# Mutating a nanobody against a HicB family antitoxin

The target is a type II toxin-antitoxin system HicB family antitoxin from an Anaerolineae bacterium.

Target sequence: MNNNPQHDLAYYLTLPYTIEVIADEDGGWFVHIPLLEGCMSQGDTWEEVLEMINDAKEGWLWVALKYGHIIPEPSVIEMQALQVE

Starting nanobody, numbered sequentially along the chain: QVQLVESGGGLVQPGGSLRLSCAASGFTFSKYFMGWFRQDPGKEREFVAALAPKYGVAAYADSVKGRFTISRDNAKNTLYLQMNNPKPEDTAVYYCARLSGKYVVPGLVTADYWGQGTQVTVSS

Folding the sequences together gives this model.
């Protein structure tokens, strides 16, 4: 229906981007968002790393919108699964 | 004191390959995001690649995806850039950098320490 070639930041922040999480063997956490290449963070505590990856996600999307980079979206199947749950 | 020393630059033919190294000291290398940047005369430094402290997670500039590979050997405190199929537009001074944030975002990546740079020249 709506083929908007560019959405605003608020739209992308609602999308269900997967966050991959790894417990670091030296303690702490490493996280990244595979669809948003280069969106990654680390922290000593779970609360810290969640804050950092959410900040990184917003920054990534802001930069992409500012410079007109292509923003990948989660697959249609992933979006439909969220609606069921 | 933090030191980053690049090596391996030089002249390379298009379609060839070259591997840059960056020896790191003065900090716990395995705890930091590291990156490569490059600079043409008269231009600002351009992001090339970044690599997470562990686990092989990397980001690349679109211009080098599929041709360059960033890697690290934490036991040797060394960062690498494998440059395959270089093009004349890859000619630049390449800088090793320790990234300063707790996270990496292309376009917002900042570094707190830089190496002196190594020249790569791709012949036409």
């Amino acid at each position: 229906m709506n083929n908007n070639p560019q959405h605003d930041l608020a739209y992308y922040l609602t999308l269900p981007y997967t966050i991959e999480v790894i417990a670091d063997e030296d303690g702490g956490w490493f996280v990244h968002i595979p669809l948003l290449e280069g969106c990654m963070s680390q922290g000593d505590t779970w609360e810290e790393v969640l804050e950092m990856i959410n900040d990184a996600k917003e920054g990534w999307l802001w930069v992409a919108l500012k410079y007109g980079h292509i923003i990948p979206e989660p697959s249609v199947i992933e979006m439909q699964a969220l609606q069921v749950e | 004191q933090v030191q980053l020393v690049e090596s391996g630059g030089g002249l390379v033919q298009p379609g060839g390959s070259l591997r840059l190294s960056c020896a790191a000291s003065g900090f716990t290398f395995s705890k930091y995001f590291m990156g490569w940047f490059r600079q043409d005369p008269g231009k600002e430094r351009e992001f090339v690649a970044a690599l997470a402290p562990k686990y092989g997670v990397a980001a690349y500039a679109d211009s080098v995806k599929g041709r360059f590979t960033i890697s690290r050997d934490n036991a040797k405190n060394t960062l690498y850039l494998q440059m395959n199929n270089p093009k004349p537009e890859d000619t630049a001074v390449y800088y090793c950098a320790r990234l300063s944030g707790k996270y990496v975002v292309p376009g917002l990546v900042t570094a707190d320490y830089w190496g002196q740079g190594t020249q790569v020249t791709v012949s036409s």

All structures and binding effects below are computed predictions that have not been checked by experiment.

## 1. L108->Y

With L108->Y in CDR3, computed binding goes down. Leucine rests against the target's helical G59 and V63, whereas tyrosine only grazes V63. The rigid ring probably fits this patch less well, and L108 stays.

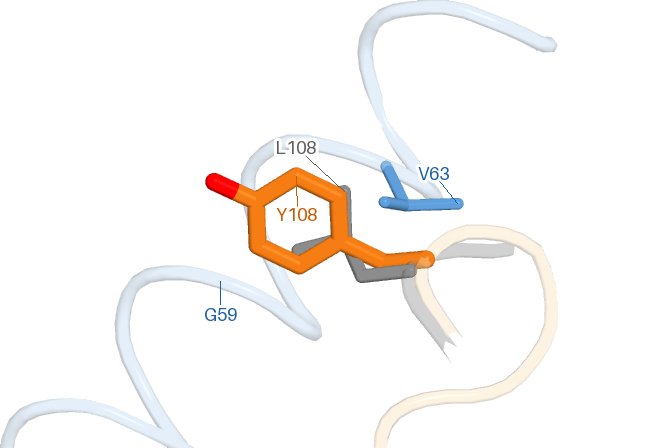
L108->Y near target G59 and V63, with the old side chain in gray, the new one in orange and target residues in blue. Throughout, dashed lines are the polar contacts of just the one model drawn; only those that persist from model to model count as bonds in the text.

## 2. Y55->W

The CDR2 mutant Y55->W is predicted to bind more tightly and becomes the parent sequence. Tyrosine lies against target I22 and F30 and hydrogen-bonds to D24. Tryptophan gives up that bond but packs against all three, suggesting that ring packing matters more here than the hydroxyl.

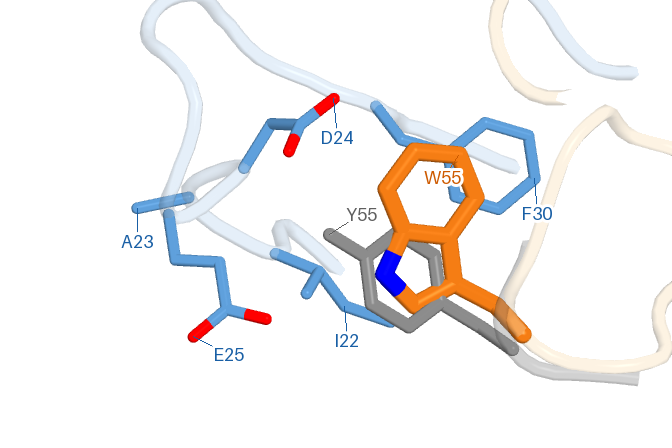
Y55->W with target I22, D24 and F30.

## 3. K54->P

K54->P, also in CDR2, sends computed binding sharply down. Lysine forms salt bridges with target D24 and D26, while the mutant cannot be placed reliably on the target. Proline removes the charge and restricts the backbone, and either could be responsible. K54 is retained.

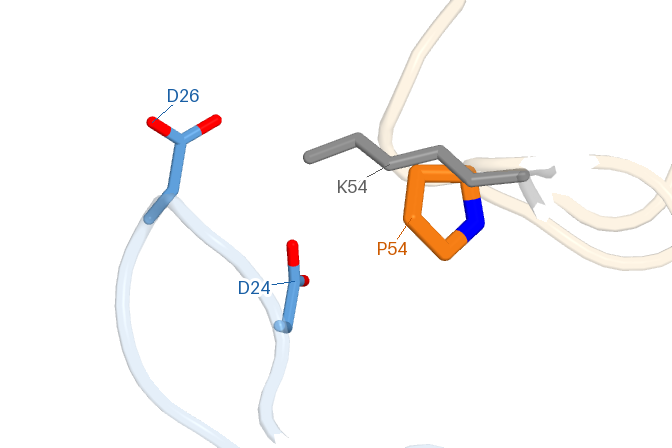
K54->P beside target D24 and D26.

## 4. A52->I

Computed binding drops steeply with A52->I in CDR2, so alanine stays. Isoleucine keeps alanine's contact with target F30 and adds M40, and binder K102 gains a backbone hydrogen bond to target S41. However, binder F33, K54 and V57 lose target F30, D26 and H32, respectively. The larger side chain seems to displace its neighbors.

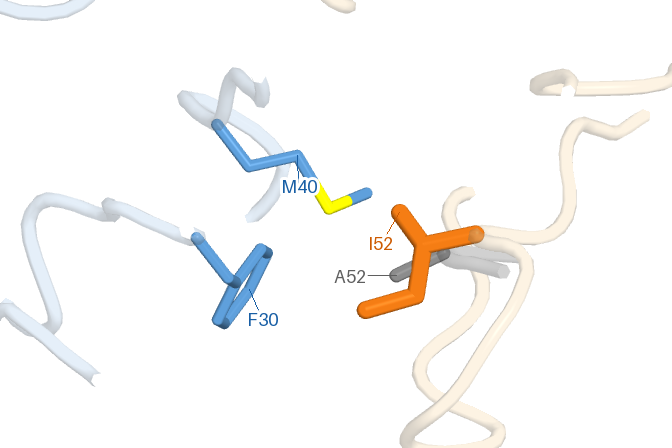
A52->I with target F30 and M40.

## 5. A52->Y

A52->Y is predicted to bind far more weakly and is discarded. Alanine sits against target F30, but with tyrosine no dependable binding arrangement emerges. As with isoleucine, lack of room is a plausible cause.

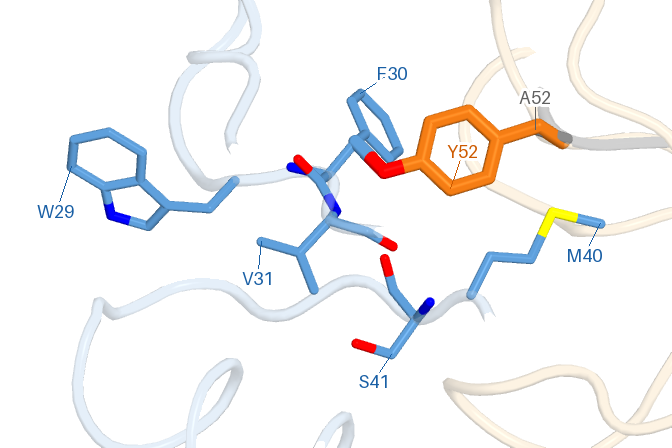
A52->Y near target F30, M40 and S41.

## 6. A52->S + Y103->Q

Computed binding goes up for A52->S + Y103->Q, and both mutations enter the parent sequence. Serine, still small, preserves the contact with target F30. In CDR3, tyrosine packs against target S41, M52, D55 and A56; glutamine keeps S41 and A56, leaves M52 and hydrogen-bonds to D55. Binder K102 also shifts its packing from target M52 to Q42. The new hydrogen bond may help, but neither mutation can be credited alone.

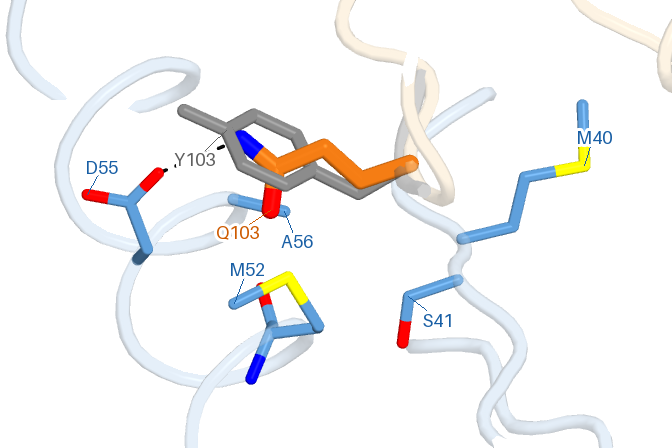
Y103->Q among target S41, M52, D55 and A56.

## 7. V57->L

The CDR2 mutation V57->L takes computed binding a long way down. Valine touches target F30, H32 and M40, while leucine reaches only H32. Both are hydrophobic, so valine's shorter, beta-branched shape is probably what suits these strands. It stays.

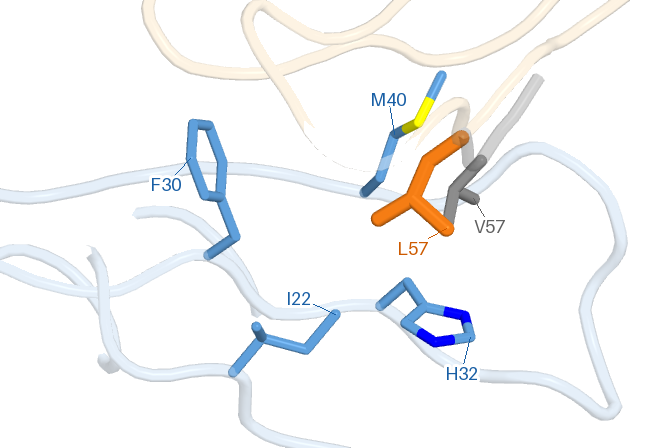
V57->L with target F30, H32 and M40.

## 8. F33->Y

With F33->Y in CDR1, the nanobody is predicted to bind much more weakly. Phenylalanine covers target F30, M40, S41 and Q42, but tyrosine holds only the first two. Binder K102 also loses a salt bridge to target D44, and binder Q103 its hydrogen bond to D55. The added hydroxyl appears hard to accommodate, and F33 is kept.

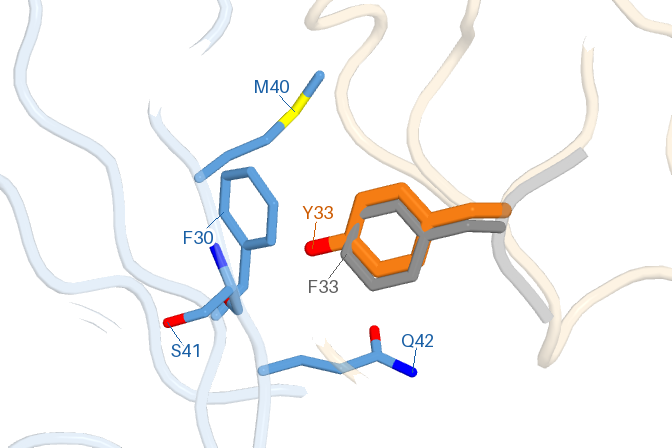
F33->Y against target F30, M40, S41 and Q42.

## 9. F33->H

For F33->H, computed binding again falls sharply. Of phenylalanine's four target partners, the smaller, more polar histidine retains only M40. Together with the tyrosine result, this suggests that the site needs a nonpolar ring. The parent sequence is unchanged.

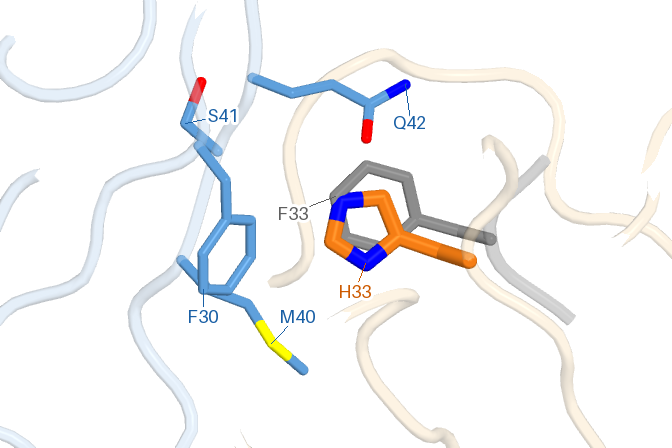
F33->H against target F30, M40, S41 and Q42.

## 10. K54->R + L108->S

K54->R + L108->S is predicted to bind far more weakly, and neither mutation is kept. Arginine maintains lysine's salt bridges to target D24 and D26. Serine makes no lasting contact where leucine met target G59 and V63, and binder A59 comes away from target G38. The lost hydrophobic packing is the likelier cause, though the two effects are not separated.

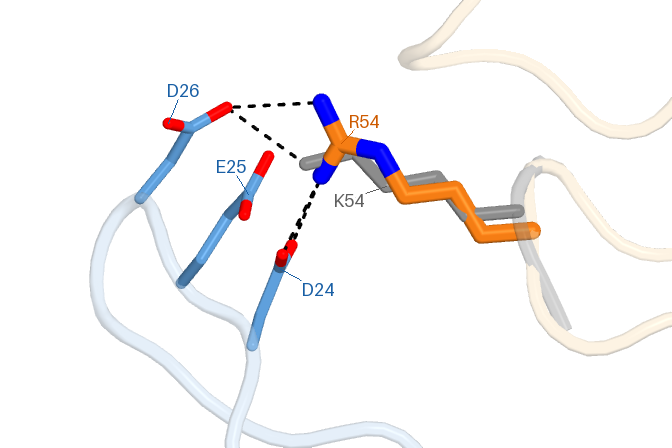
K54->R beside target D24 and D26.

## 11. Q103->S

Q103->S sends computed binding up and is carried forward. Glutamine touches target S41 and A56 and hydrogen-bonds to D55. Serine engages only S41, through both packing and a hydrogen bond. A short polar side chain may make its bond at less cost in flexibility than a long one.

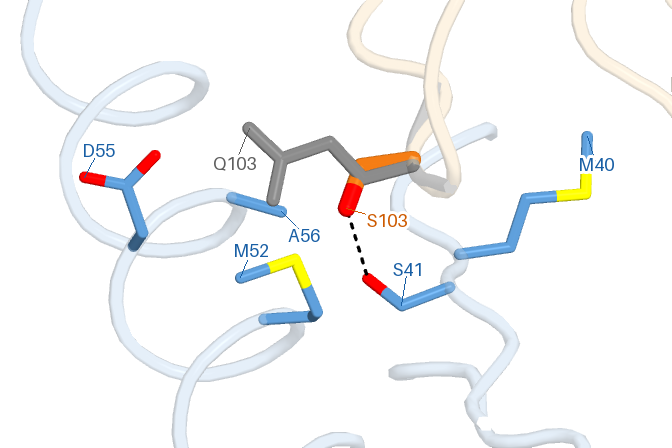
Q103->S with target S41, D55 and A56.

## 12. K102->T

Computed binding goes down when CDR3 carries K102->T. In the current parent sequence, lysine packs against target Q42, E48 and M52 and forms salt bridges with D44 and E48. Threonine keeps only the packing on Q42 and the hydrogen bond between their backbones. It lacks the reach and charge that this acidic patch seems to favor, so K102 remains.

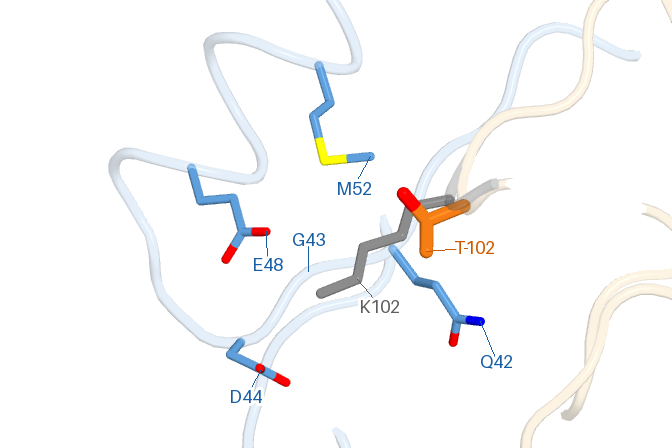
K102->T near target Q42, D44, E48 and M52.

## 13. W55->R

The mutant W55->R is predicted to bind more weakly. Like tryptophan, arginine lies against target I22 and F30, and it adds a salt bridge to D24 and a hydrogen bond to the A23 backbone. Yet binder K54 loses its own bridge to D24, and binder K31 its backbone hydrogen bond to target Q42. The two positive side chains may compete for one aspartate. W55 stays.

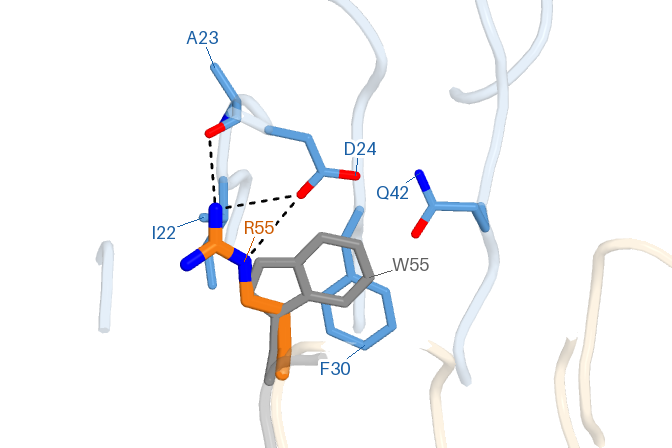
W55->R with target I22, A23, D24, F30 and Q42.

## 14. S103->K

With S103->K, computed binding goes down, and serine is retained. Lysine trades serine's hydrogen bond to target S41 for a salt bridge to D55 and packs against S41, D55 and A56. Binder V105 also gains target G59. These added contacts do not explain the decline, although the result fits a preference for a short side chain.

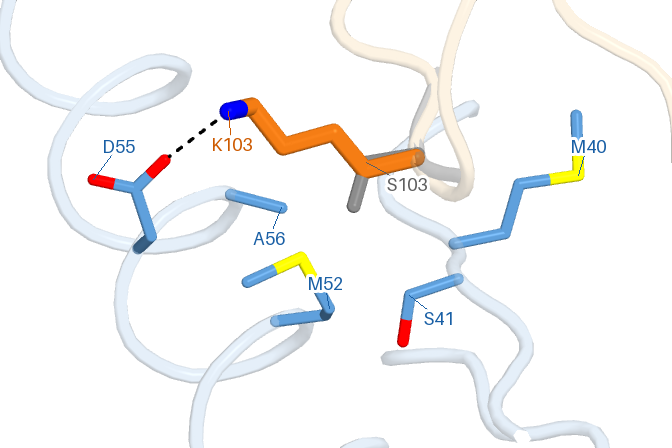
S103->K among target S41, D55 and A56.

## 15. S52->V + G107->Q

S52->V + G107->Q brings computed binding far down, and both are dropped. Valine touches target M40 in place of serine's F30, while glutamine in CDR3 packs against target V63, which glycine only brushed. Binder K54 gains packing on target D24, and binder K102 a backbone hydrogen bond to S41. Meanwhile binder F33, V57 and A59 lose target F30, H32 and G38, respectively. The resemblance to A52->I points to crowding at position 52, but Q107 may contribute.

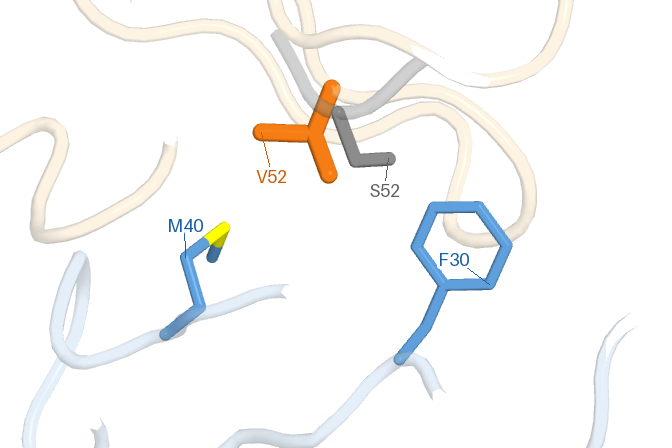
S52->V with target F30 and M40.

## 16. W55->F

W55->F leaves computed binding about level, and the parent sequence keeps tryptophan. Phenylalanine packs against the same target residues, I22, D24 and F30, and binder K54 gains packing on D24. Tryptophan's greater size therefore seems unnecessary.

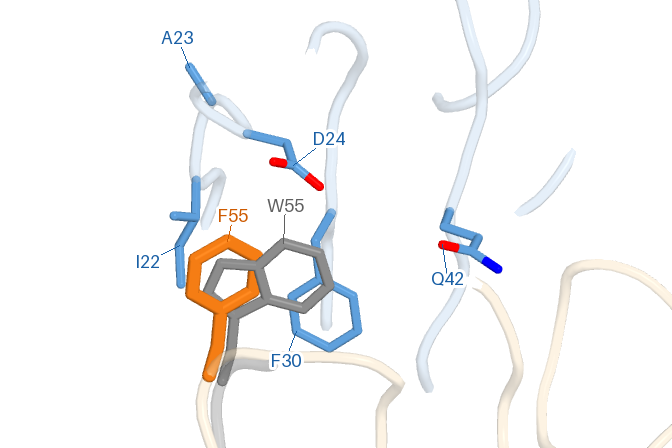
W55->F with target I22, D24 and F30.

## What the predictions favor

The best design comes from mutant 11. It carries A52->S + Y55->W + Y103->S relative to the start and is predicted to bind far more tightly, with a confidently modelled interface.

Final sequence: QVQLVESGGGLVQPGGSLRLSCAASGFTFSKYFMGWFRQDPGKEREFVAALSPKWGVAAYADSVKGRFTISRDNAKNTLYLQMNNPKPEDTAVYYCARLSGKSVVPGLVTADYWGQGTQVTVSS

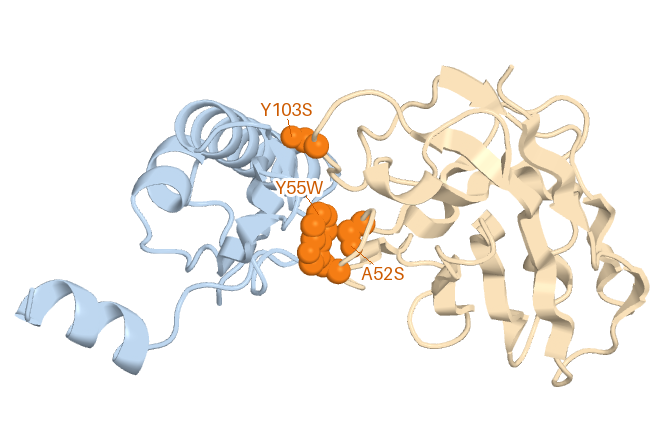
The final complex, with the target in pale blue, the binder in pale orange and side chains that differ from the start as orange spheres.

On the target's strands around F30 and M40, the predictions favor closely fitted binder side chains: phenylalanine at 33, valine at 57 and a small residue, serine or alanine, at 52. Tryptophan or phenylalanine at binder 55 covers target I22, D24 and F30.

Binder K102 and V104 pair backbone to backbone with target Q42 and M40, and between them a short, polar serine at 103 is favored for bonding to target S41. Binder L108 suits the helix at target G59 and V63, alongside V105 and P106, which contact target W60 but were never varied.

Positive charge is favored where it already meets acids: binder K54 at target D24 and D26, and binder K102 at target D44 and E48. The framework's K65, also unvaried, pairs with target E37.

The predictions argue against bulk at binder 52, polar rings at 33, leucine at 57, proline at 54, shortening K102 to threonine and tyrosine at 108. They also disfavor arginine at 55 and lysine at 103, even though each makes a new salt bridge.